# Shaping a minibinder for BrxF

The target is BrxF, a P-loop-containing protein of the BREX-3 system from Sporosarcina, possibly just one domain of it: MQFIIELKNIIPDLKKRYFKQVFIHEHKSGNTVKNYSSECNIPYLNLNLELAKLLQGIQINRRPYKIADYLNQRLNAMTEEIICLDYFELLFEPSLQINPFDLFENISKNKTLIIAWRGNIHDGHFIQAEPGHPEYRVYPTDDALVIK

The starting binder has 70 residues: MSAGYLAELAEFTLRFIRRIGSERGYEYLGLTLEEVEEALRALQRSERRDEPAVREAIAVFERVVRAARQ

Co-folded model of the target and the binder:
């Protein structure tokens, strides 16, 4: 697959954007972003794991805004200008009161983010879960760059 | 690792199992099967092993290990 070449070709233009982010629509078992990070020596974060580390000994329902601040600080403190993000399903937990797409957009003002999205995309929207599920929510893609 | 942390990992593993319909939910936390087995042994040896949350965590990790041997 020439996906790594495609990403390399768009990075210069991506860095010129106000929101320096691209979403890669991954198959649920796909490793496209992870493989790119390994081959190009770009930091790769599993955000479910980062959240689990943060929640060690902390009652999650009492500090929802602290998690967004933690992730902001964690990512902005990294010296690398380009970061690959993967696996952020825990951010959709309703008790956290976080919009992950707003969080990424804000960080992407200062960092170039390559983000693996493993959920559905339909008619210009990111679709989390299914109707009836507690996490079900539809998020417009707006101007976000998405590669399939 | 503390029994509290391992119980949190088990709880998240169960959430992912339910969400994706696969006993491999631990992979969504970046864990290997070997690490799940180590976590199970640590919980079984813990002085806290009879606490309800730890018993539930042990059951989750036992479920994962059992499924992997199929």
């Amino acid at each position: 697959m020439q996906f790594i070449i495609e990403l390399k070709n768009i990075i210069p233009d991506l860095k010129k954007r106000y929101f320096k982010q691209v979403f890669i629509h991954e198959h649920k078992s796909g490793n496209t972003v992870k493989n790119y990070s390994s081959e190009c020596n770009i930091p790769y974060l599993n955000l479910n794991l980062e959240l689990a580390k943060l929640l060690q000994g902390i009652q999650i329902n009492r500090r929802p805004y602290k998690i967004a601040d933690y992730l902001n600080q964690r990512l902005n403190a990294m010296t690398e200008e380009i970061i690959c993000l993967d696996y952020f399903e825990l951010l959709f937990e309703p008790s956290l009161q976080i919009n992950p797409f707003d969080l990424f957009e804000n960080i992407s003002k200062n960092k170039t983010l390559i983000i693996a999205w493993r959920g559905n995309i339909h008619d210009g929207h990111f679709i989390q879960a299914e109707p009836g599920h507690p996490e079900y929510r539809v998020y417009p893609t707006d101007d976000a760059l998405v590669i399939k | 690792m503390s029994a509290g942390y391992l119980a949190e990992l088990a709880e998240f593993t169960l959430r992912f199992i339910r969400r994706i319909g696969s006993e491999r939910g631990y992979e969504y936390l970046g864990l290997t099967l070997e690490e799940v087995e180590e976590a199970l042994r640590a919980l079984q040896r813990s002085e806290r092993r009879d606490e309800p949350a730890v018993r539930e965590a042990i059951a989750v990790f036992e479920r994962v290990v059992r499924a992997a041997r199929q």

At the site, the binder's first helix lays Tyr5, Phe12 and Phe16 across a largely nonpolar target patch around Ala52, Leu55 and Leu90, while Arg15 pairs with target Glu93. From the second helix, Tyr28 and Leu29 meet target Asn48.

All structures and binding effects here are a model's predictions, presumably reasonable, and none is measured. Each candidate carries swaps in the binder and is compared with the reference, the best design so far, which it replaces only by doing better.

## Candidate 1

Would you expect Tyr5→Met/Leu29→Arg to help the binder engage BrxF? No, it should hinder engagement badly. Tyr5 rests on target Ala52 and Gln56, and Leu29 on target Asn48, but the candidate has no reliable placement. Losing the ring, adding the charge or both could be responsible.

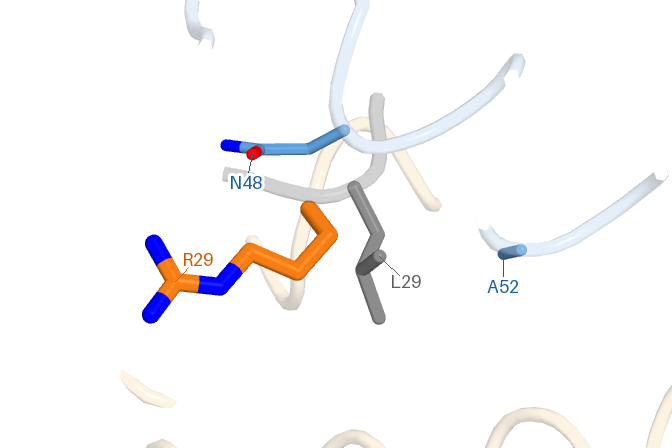
Leu29→Arg, overlaid on the reference pose near target Asn48 and Ala52, with the old side chain gray, the new one orange and target residues blue. The close-ups each come from a single predicted structure, whose polar contacts are dashed; the discussion ignores those that don't recur across predictions.

## Candidate 2

What word sums up the predicted effect of Tyr28→Val/Leu29→Ala on binding? Decline, and a steep one. Tyr28 hydrogen-bonds through the backbone to target Asn48 and lies against Tyr87 and Glu89. Shrinking it and its neighbor may remove too much contact surface, and no convincing pose remains.

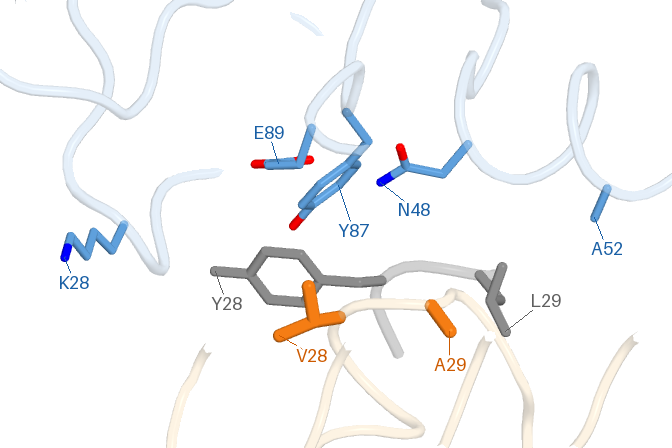
Tyr28→Val/Leu29→Ala, overlaid on the reference pose near target Asn48, Tyr87 and Glu89.

## Candidate 3

Is binding impaired by Met1→Thr/Leu29→Tyr? Yes, the prediction is plainly worse, and the placement is uncertain. Met1 has no lasting target contact, so suspicion falls on replacing the leucine beside target Asn48, though neither swap is tested alone.

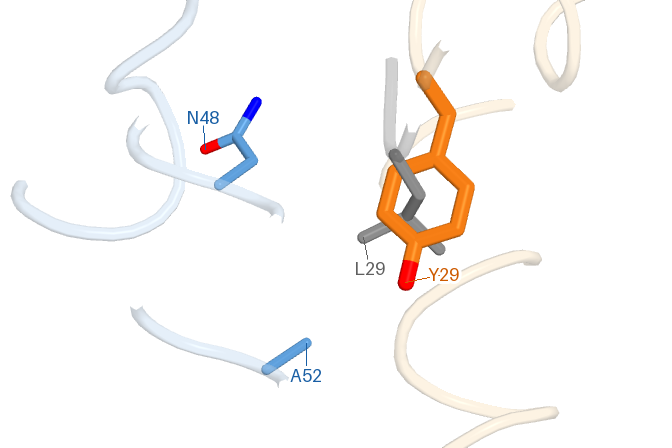
Leu29→Tyr, overlaid on the reference pose near target Asn48 and Ala52.

## Candidate 4

Would Ala3→Val/Glu8→Gln make a stronger or a weaker binder? Much stronger, the model suggests, and this becomes the reference. Position 3 stays clear of the target. Glu8 has no steady partner, whereas Gln8 nestles against target Ala52, Leu55 and Gln56 and hydrogen-bonds to the backbone of Gly57 and Ile58.

A neutral amide can both donate and accept hydrogen bonds, and is easier to bury than a carboxylate, which probably explains the fit. Binder Leu9, Phe12 and Leu31 also gain contacts with target Ala52, Leu51 and Leu49 respectively, while Tyr28 eases off target Glu89.

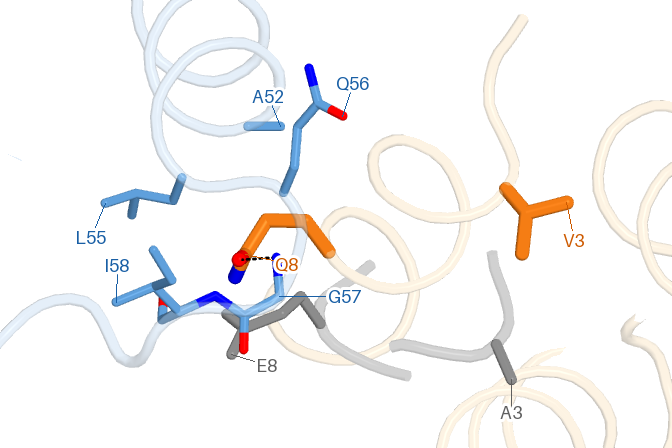
Ala3→Val/Glu8→Gln, with target Ala52, Leu55, Gln56, Gly57 and Ile58.

## Candidate 5

True or false: Leu29→Phe/Leu31→Asp binds about as well as the reference? False; predicted binding is far worse, with no dependable pose. Leu29 touches target Asn48 and makes a backbone hydrogen bond with Asn46, while loop residue Leu31 covers target Leu49. A charged aspartate is plausibly a poor partner for that greasy side chain.

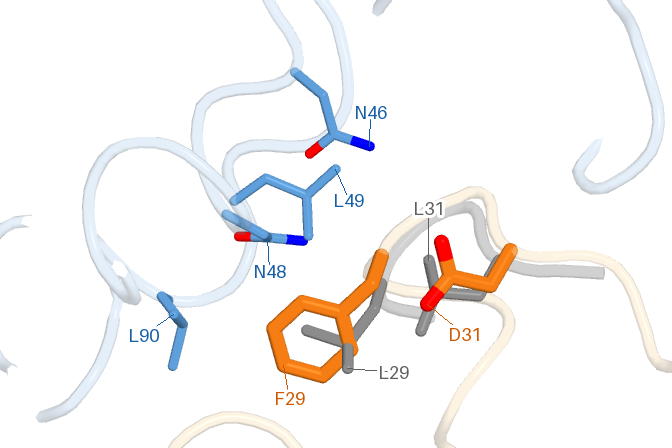
Leu29→Phe/Leu31→Asp, with target Asn46, Asn48 and Leu49.

## Candidate 6

Should Leu6→Ala/Arg15→Leu help engagement? Yes, a clear gain is predicted, and both swaps join the reference. Neither new side chain holds a steady target contact in this model. Arg15's salt bridge to target Glu93 disappears, but Arg19, one helical turn along, takes it over and may be better placed. Binder Tyr5 gains a backbone hydrogen bond with target Gln56, as Ser2 loses its bond to that residue.

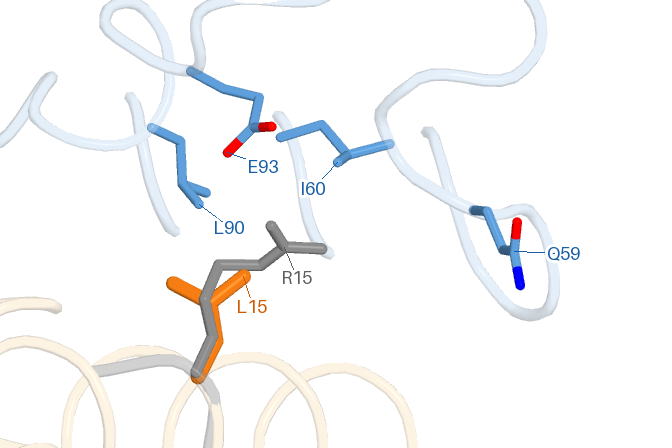
Arg15→Leu, with target Ile60, Leu90 and Glu93.

## Candidate 7

What does Ser2→Val/Arg19→Ala do to binding? Decline, predicted to be severe. Position 2 only grazes target Gln56 either way. Arg19, however, bridges target Glu93 and Glu135, while Ala19 merely brushes His133. Losing a long, positive side chain between two acids is the likely cost.

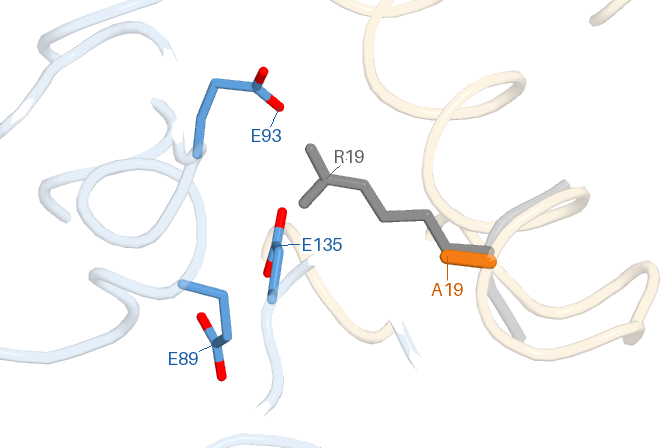
Arg19→Ala, with target Glu89, Glu93 and Glu135.

## Candidate 8

Does Phe16→Tyr/Arg19→Gln impair binding? Yes, heavily, in the prediction. Tyr16 keeps phenylalanine's contact with target Leu90 but loses Glu89. Gln19 only skims target His133 and Glu135, and both salt bridges vanish. Polarity alone seems no substitute for arginine's charge and reach, although the tyrosine may share the blame.

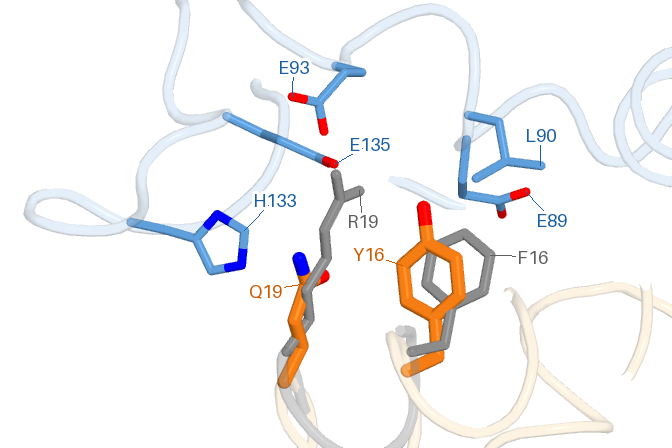
Phe16→Tyr/Arg19→Gln, with target Glu89, Leu90, Glu93 and Glu135.

## Candidate 9

Is Tyr28→Gln/Leu29→Phe a stronger or a weaker candidate? Weaker, the model suggests. Gln28 gives up tyrosine's backbone bond to target Asn48 and its hold on Glu89. Phe29 takes over the Asn48 bond and spreads onto target Leu49 and Leu90, but binder Leu9 leaves target Ala52. The ring's extra contacts apparently do not repay the losses.

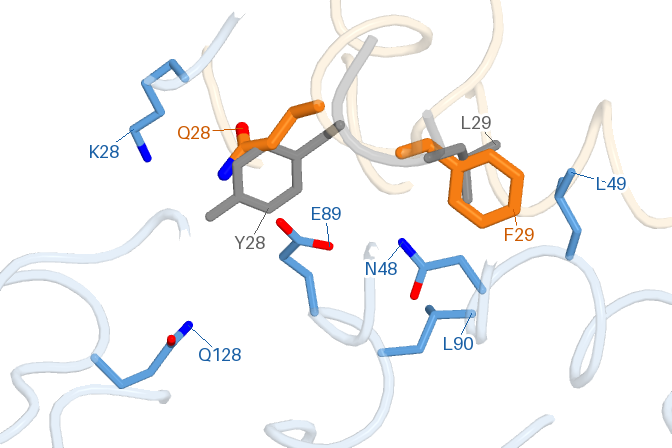
Tyr28→Gln/Leu29→Phe, with target Asn48, Leu49, Glu89 and Leu90.

## Candidate 10

True or false: Phe12→Trp/Leu29→Lys matches the reference? False; it is expected to bind far worse, and its position is unresolved. Phe12 sits among target Leu51, Ala52 and Leu90, where tryptophan may be too bulky. Lysine also brings a charge to the spot beside target Asn48, so the cause is ambiguous.

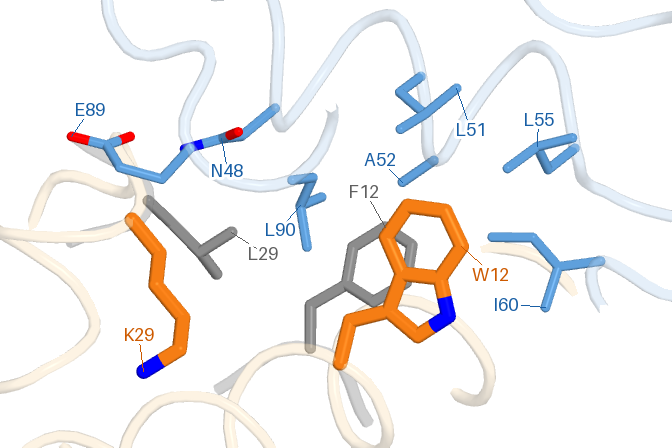
Phe12→Trp/Leu29→Lys, with target Asn48, Leu51, Ala52 and Leu90.

## Candidate 11

Would you expect Phe12→Leu/Phe16→Tyr to help? No, it should greatly weaken engagement. Of Phe12's three target partners, Leu12 retains only a faint touch on Leu90. Tyr16 makes no stable contact, and binder Leu9 slips off target Ala52. A smaller side chain and an added hydroxyl together seem to loosen the nonpolar center.

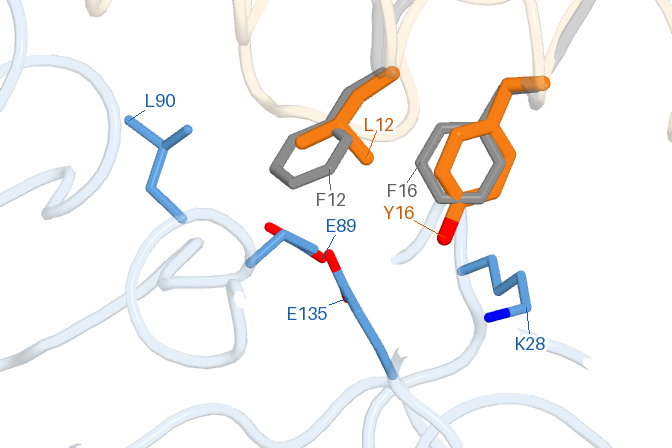
Phe12→Leu/Phe16→Tyr, with the old binder overlaid on the new pose near target Glu89 and Leu90.

## Candidate 12

What is the consequence of Tyr28→Leu/Leu29→Val for binding? None, to judge by the prediction, so the reference stays. Side-chain packing on target Glu89 and Asn48 fades, but the backbone bonds to Asn46 and Asn48 survive, and the binder's first helix gains contacts with target Gln56 and Glu93. This stretch may depend as much on backbone placement as on particular side chains.

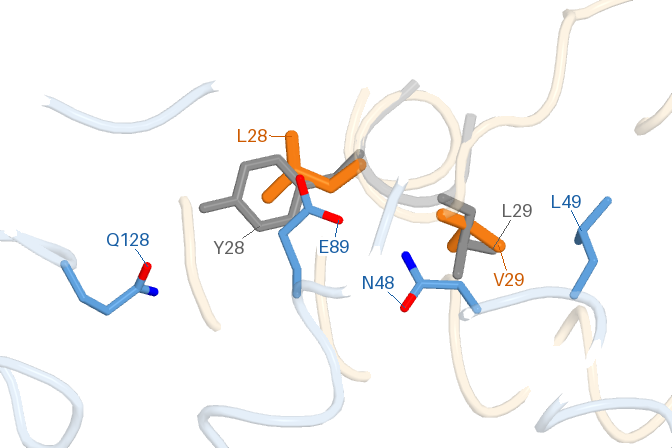
Tyr28→Leu/Leu29→Val, with target Asn48, Leu49 and Glu89.

## Candidate 13

Is binding harmed by Leu9→Asn/Leu29→Ile? Yes, the predicted loss is large, and no trustworthy pose emerges. Leu9 leans on target Ala52, a methyl surface that offers asparagine little. Isoleucine looks the milder change, but its branching near the backbone could disturb the bond with target Asn46.

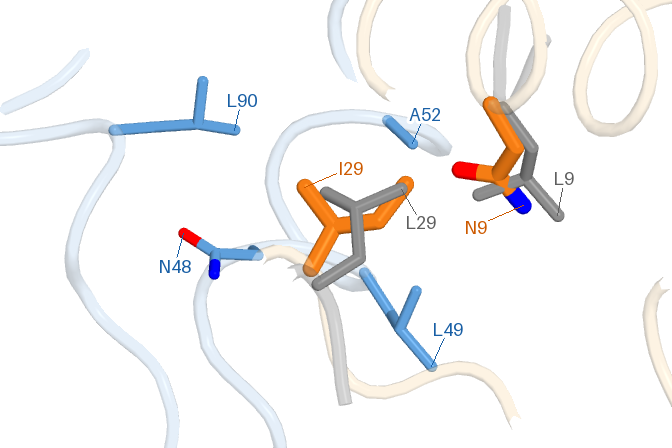
Leu9→Asn/Leu29→Ile, overlaid on the reference pose near target Asn48 and Ala52.

## Candidate 14

Would Phe12→Asn/Gly30→Met bind more strongly or more weakly? Far more weakly, the model suggests, and in a different pose. Asn12 abandons the target's nonpolar patch for Asn48 and Tyr87. Loop residue Gly30 only brushes target Asn46 and Tyr87, whereas Met30 lands on Ala129. Without the ring at 12, the binder plausibly loses its anchor.

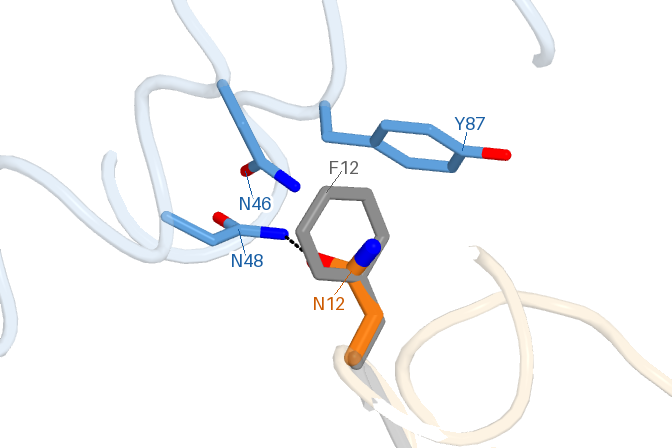
Phe12→Asn, with the old binder overlaid on the new pose near target Asn46, Asn48 and Tyr87.

## Candidate 15

True or false: Leu9→Pro/Gly30→Glu and the reference bind about equally? False; the candidate is predicted to be much worse and finds no clear placement. Proline replaces the leucine on target Ala52 and, lacking a backbone NH, may kink the first helix. The part played by glutamate, near target Asn46 and Tyr87, cannot be separated here.

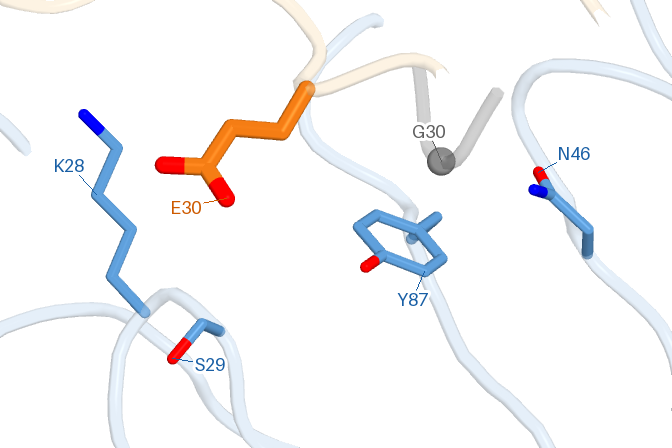
Gly30→Glu, overlaid on the reference pose near target Asn46 and Tyr87.

## Candidate 16

Should Ser2→Pro/Phe12→His improve engagement? No, a large loss is expected. Position 2 still just skims target Gln56. His12 keeps target Ala52 and Leu90 but loses Leu51, while binder Gln8 drops its bond to target Gly57 and Leu9 leaves Ala52. A smaller, more polar ring appears to seat the helix less well.

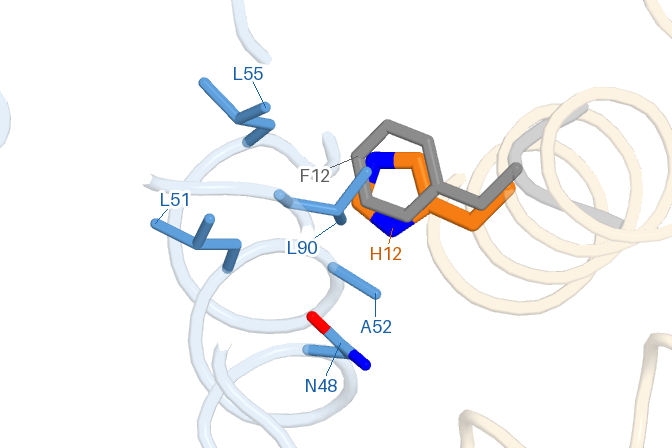
Phe12→His, with target Leu51, Ala52 and Leu90.

## Candidate 17

Which word describes binding after Leu29→Lys/Leu31→Phe? Decline, and the computed drop is sharp. The leucines cover target Asn48 and Leu49, and their replacements yield no credible pose. Charge at 29 or bulk at 31 may be at fault, but the contacts cannot tell us which.

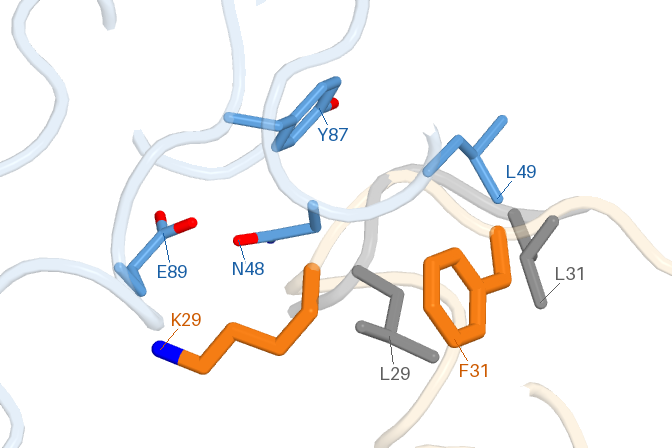
Leu29→Lys/Leu31→Phe, with target Asn48 and Leu49.

## Candidate 18

Is binding impaired by Tyr5→Phe/Gly30→Glu? Not at all; it is predicted to be enhanced, making this the new reference. Phe5 keeps tyrosine's packing on target Ala52 and Lys53 and adds Leu49 and Gln56, though the backbone bond to Gln56 goes. Glu30, where glycine offered almost nothing, forms a salt bridge with target Lys34, hydrogen-bonds to Tyr44 and Asn46, and lies against Tyr87.

These gains seem to outweigh the nearby like charge of target Asp86 and the lost packing of binder Leu9 and Leu31. Neither swap can claim sole credit, but proline now looks the likelier culprit in candidate 15.

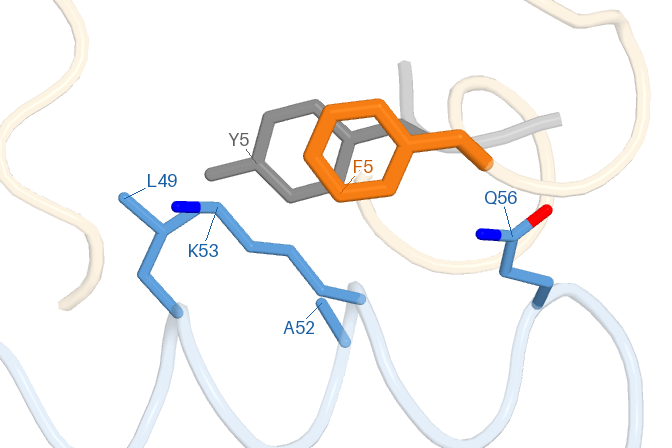
Tyr5→Phe, with target Leu49, Ala52, Lys53 and Gln56.

## Candidate 19

Does Leu15→Asn/Leu29→Ile give a stronger or a weaker candidate? Much weaker, by prediction, with no settled pose. In the current reference Leu15 rests on target Leu90, a poor neighbor for asparagine, and Leu29 on target Asn48. Both Ile29 candidates also replace another leucine with asparagine, so isoleucine's own effect remains unknown.

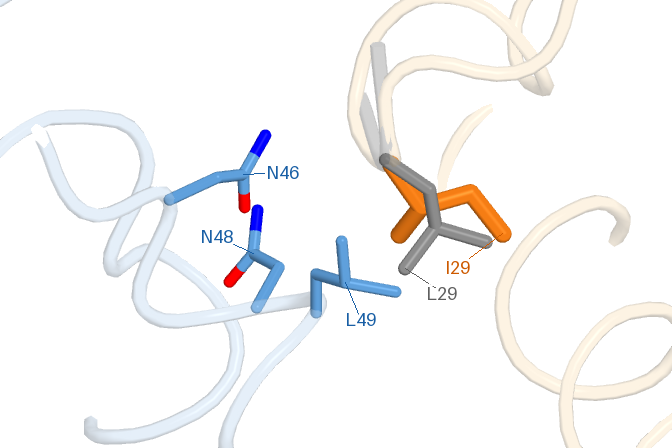
Leu29→Ile, with target Asn46, Asn48 and Leu49.

## What BrxF asks of a binder

The best design is candidate 18, carrying Ala3→Val/Tyr5→Phe/Leu6→Ala/Glu8→Gln/Arg15→Leu/Gly30→Glu. It has a confidently modelled interface and is predicted to bind far better than the start: MSVGFAAQLAEFTLLFIRRIGSERGYEYLELTLEEVEEALRALQRSERRDEPAVREAIAVFERVVRAARQ

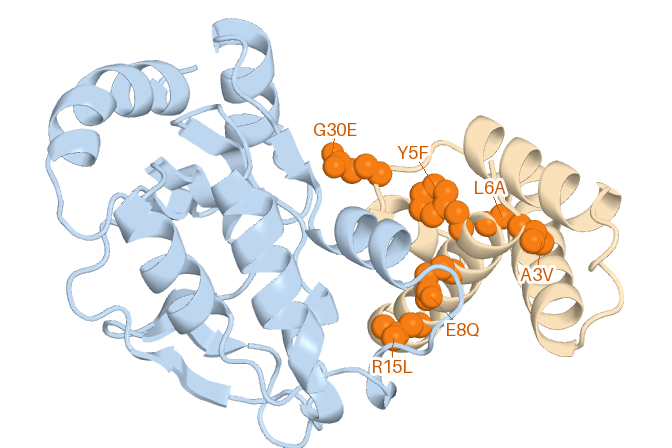
The whole final complex, with the target pale blue, the binder pale orange and side chains that differ from the start as orange spheres.

The predictions favor a nonpolar face on the binder's first helix. Phe12 is central, touching target Leu51, Ala52, Leu55, Ile60 and Leu90, with Phe5, Leu15 and Phe16 around it. Polar side chains hold the edges: a neutral Gln8 for the target backbone at Gly57 and Ile58, a positive Arg19 for target Glu93 and Glu135, and a negative Glu30 for target Lys34, Tyr44 and Asn46. Binder positions 28 and 29 suit side chains that preserve backbone bonding to target Asn46 and Asn48, with Tyr/Leu and Leu/Val faring alike.

Because swaps come in pairs, the cautions are inferences. The predictions argue against replacing Phe12, adding a hydroxyl at 16, removing the charge at 19, putting proline at 9 or asparagine at 9 or 15, and placing a positive charge or a ring at 29.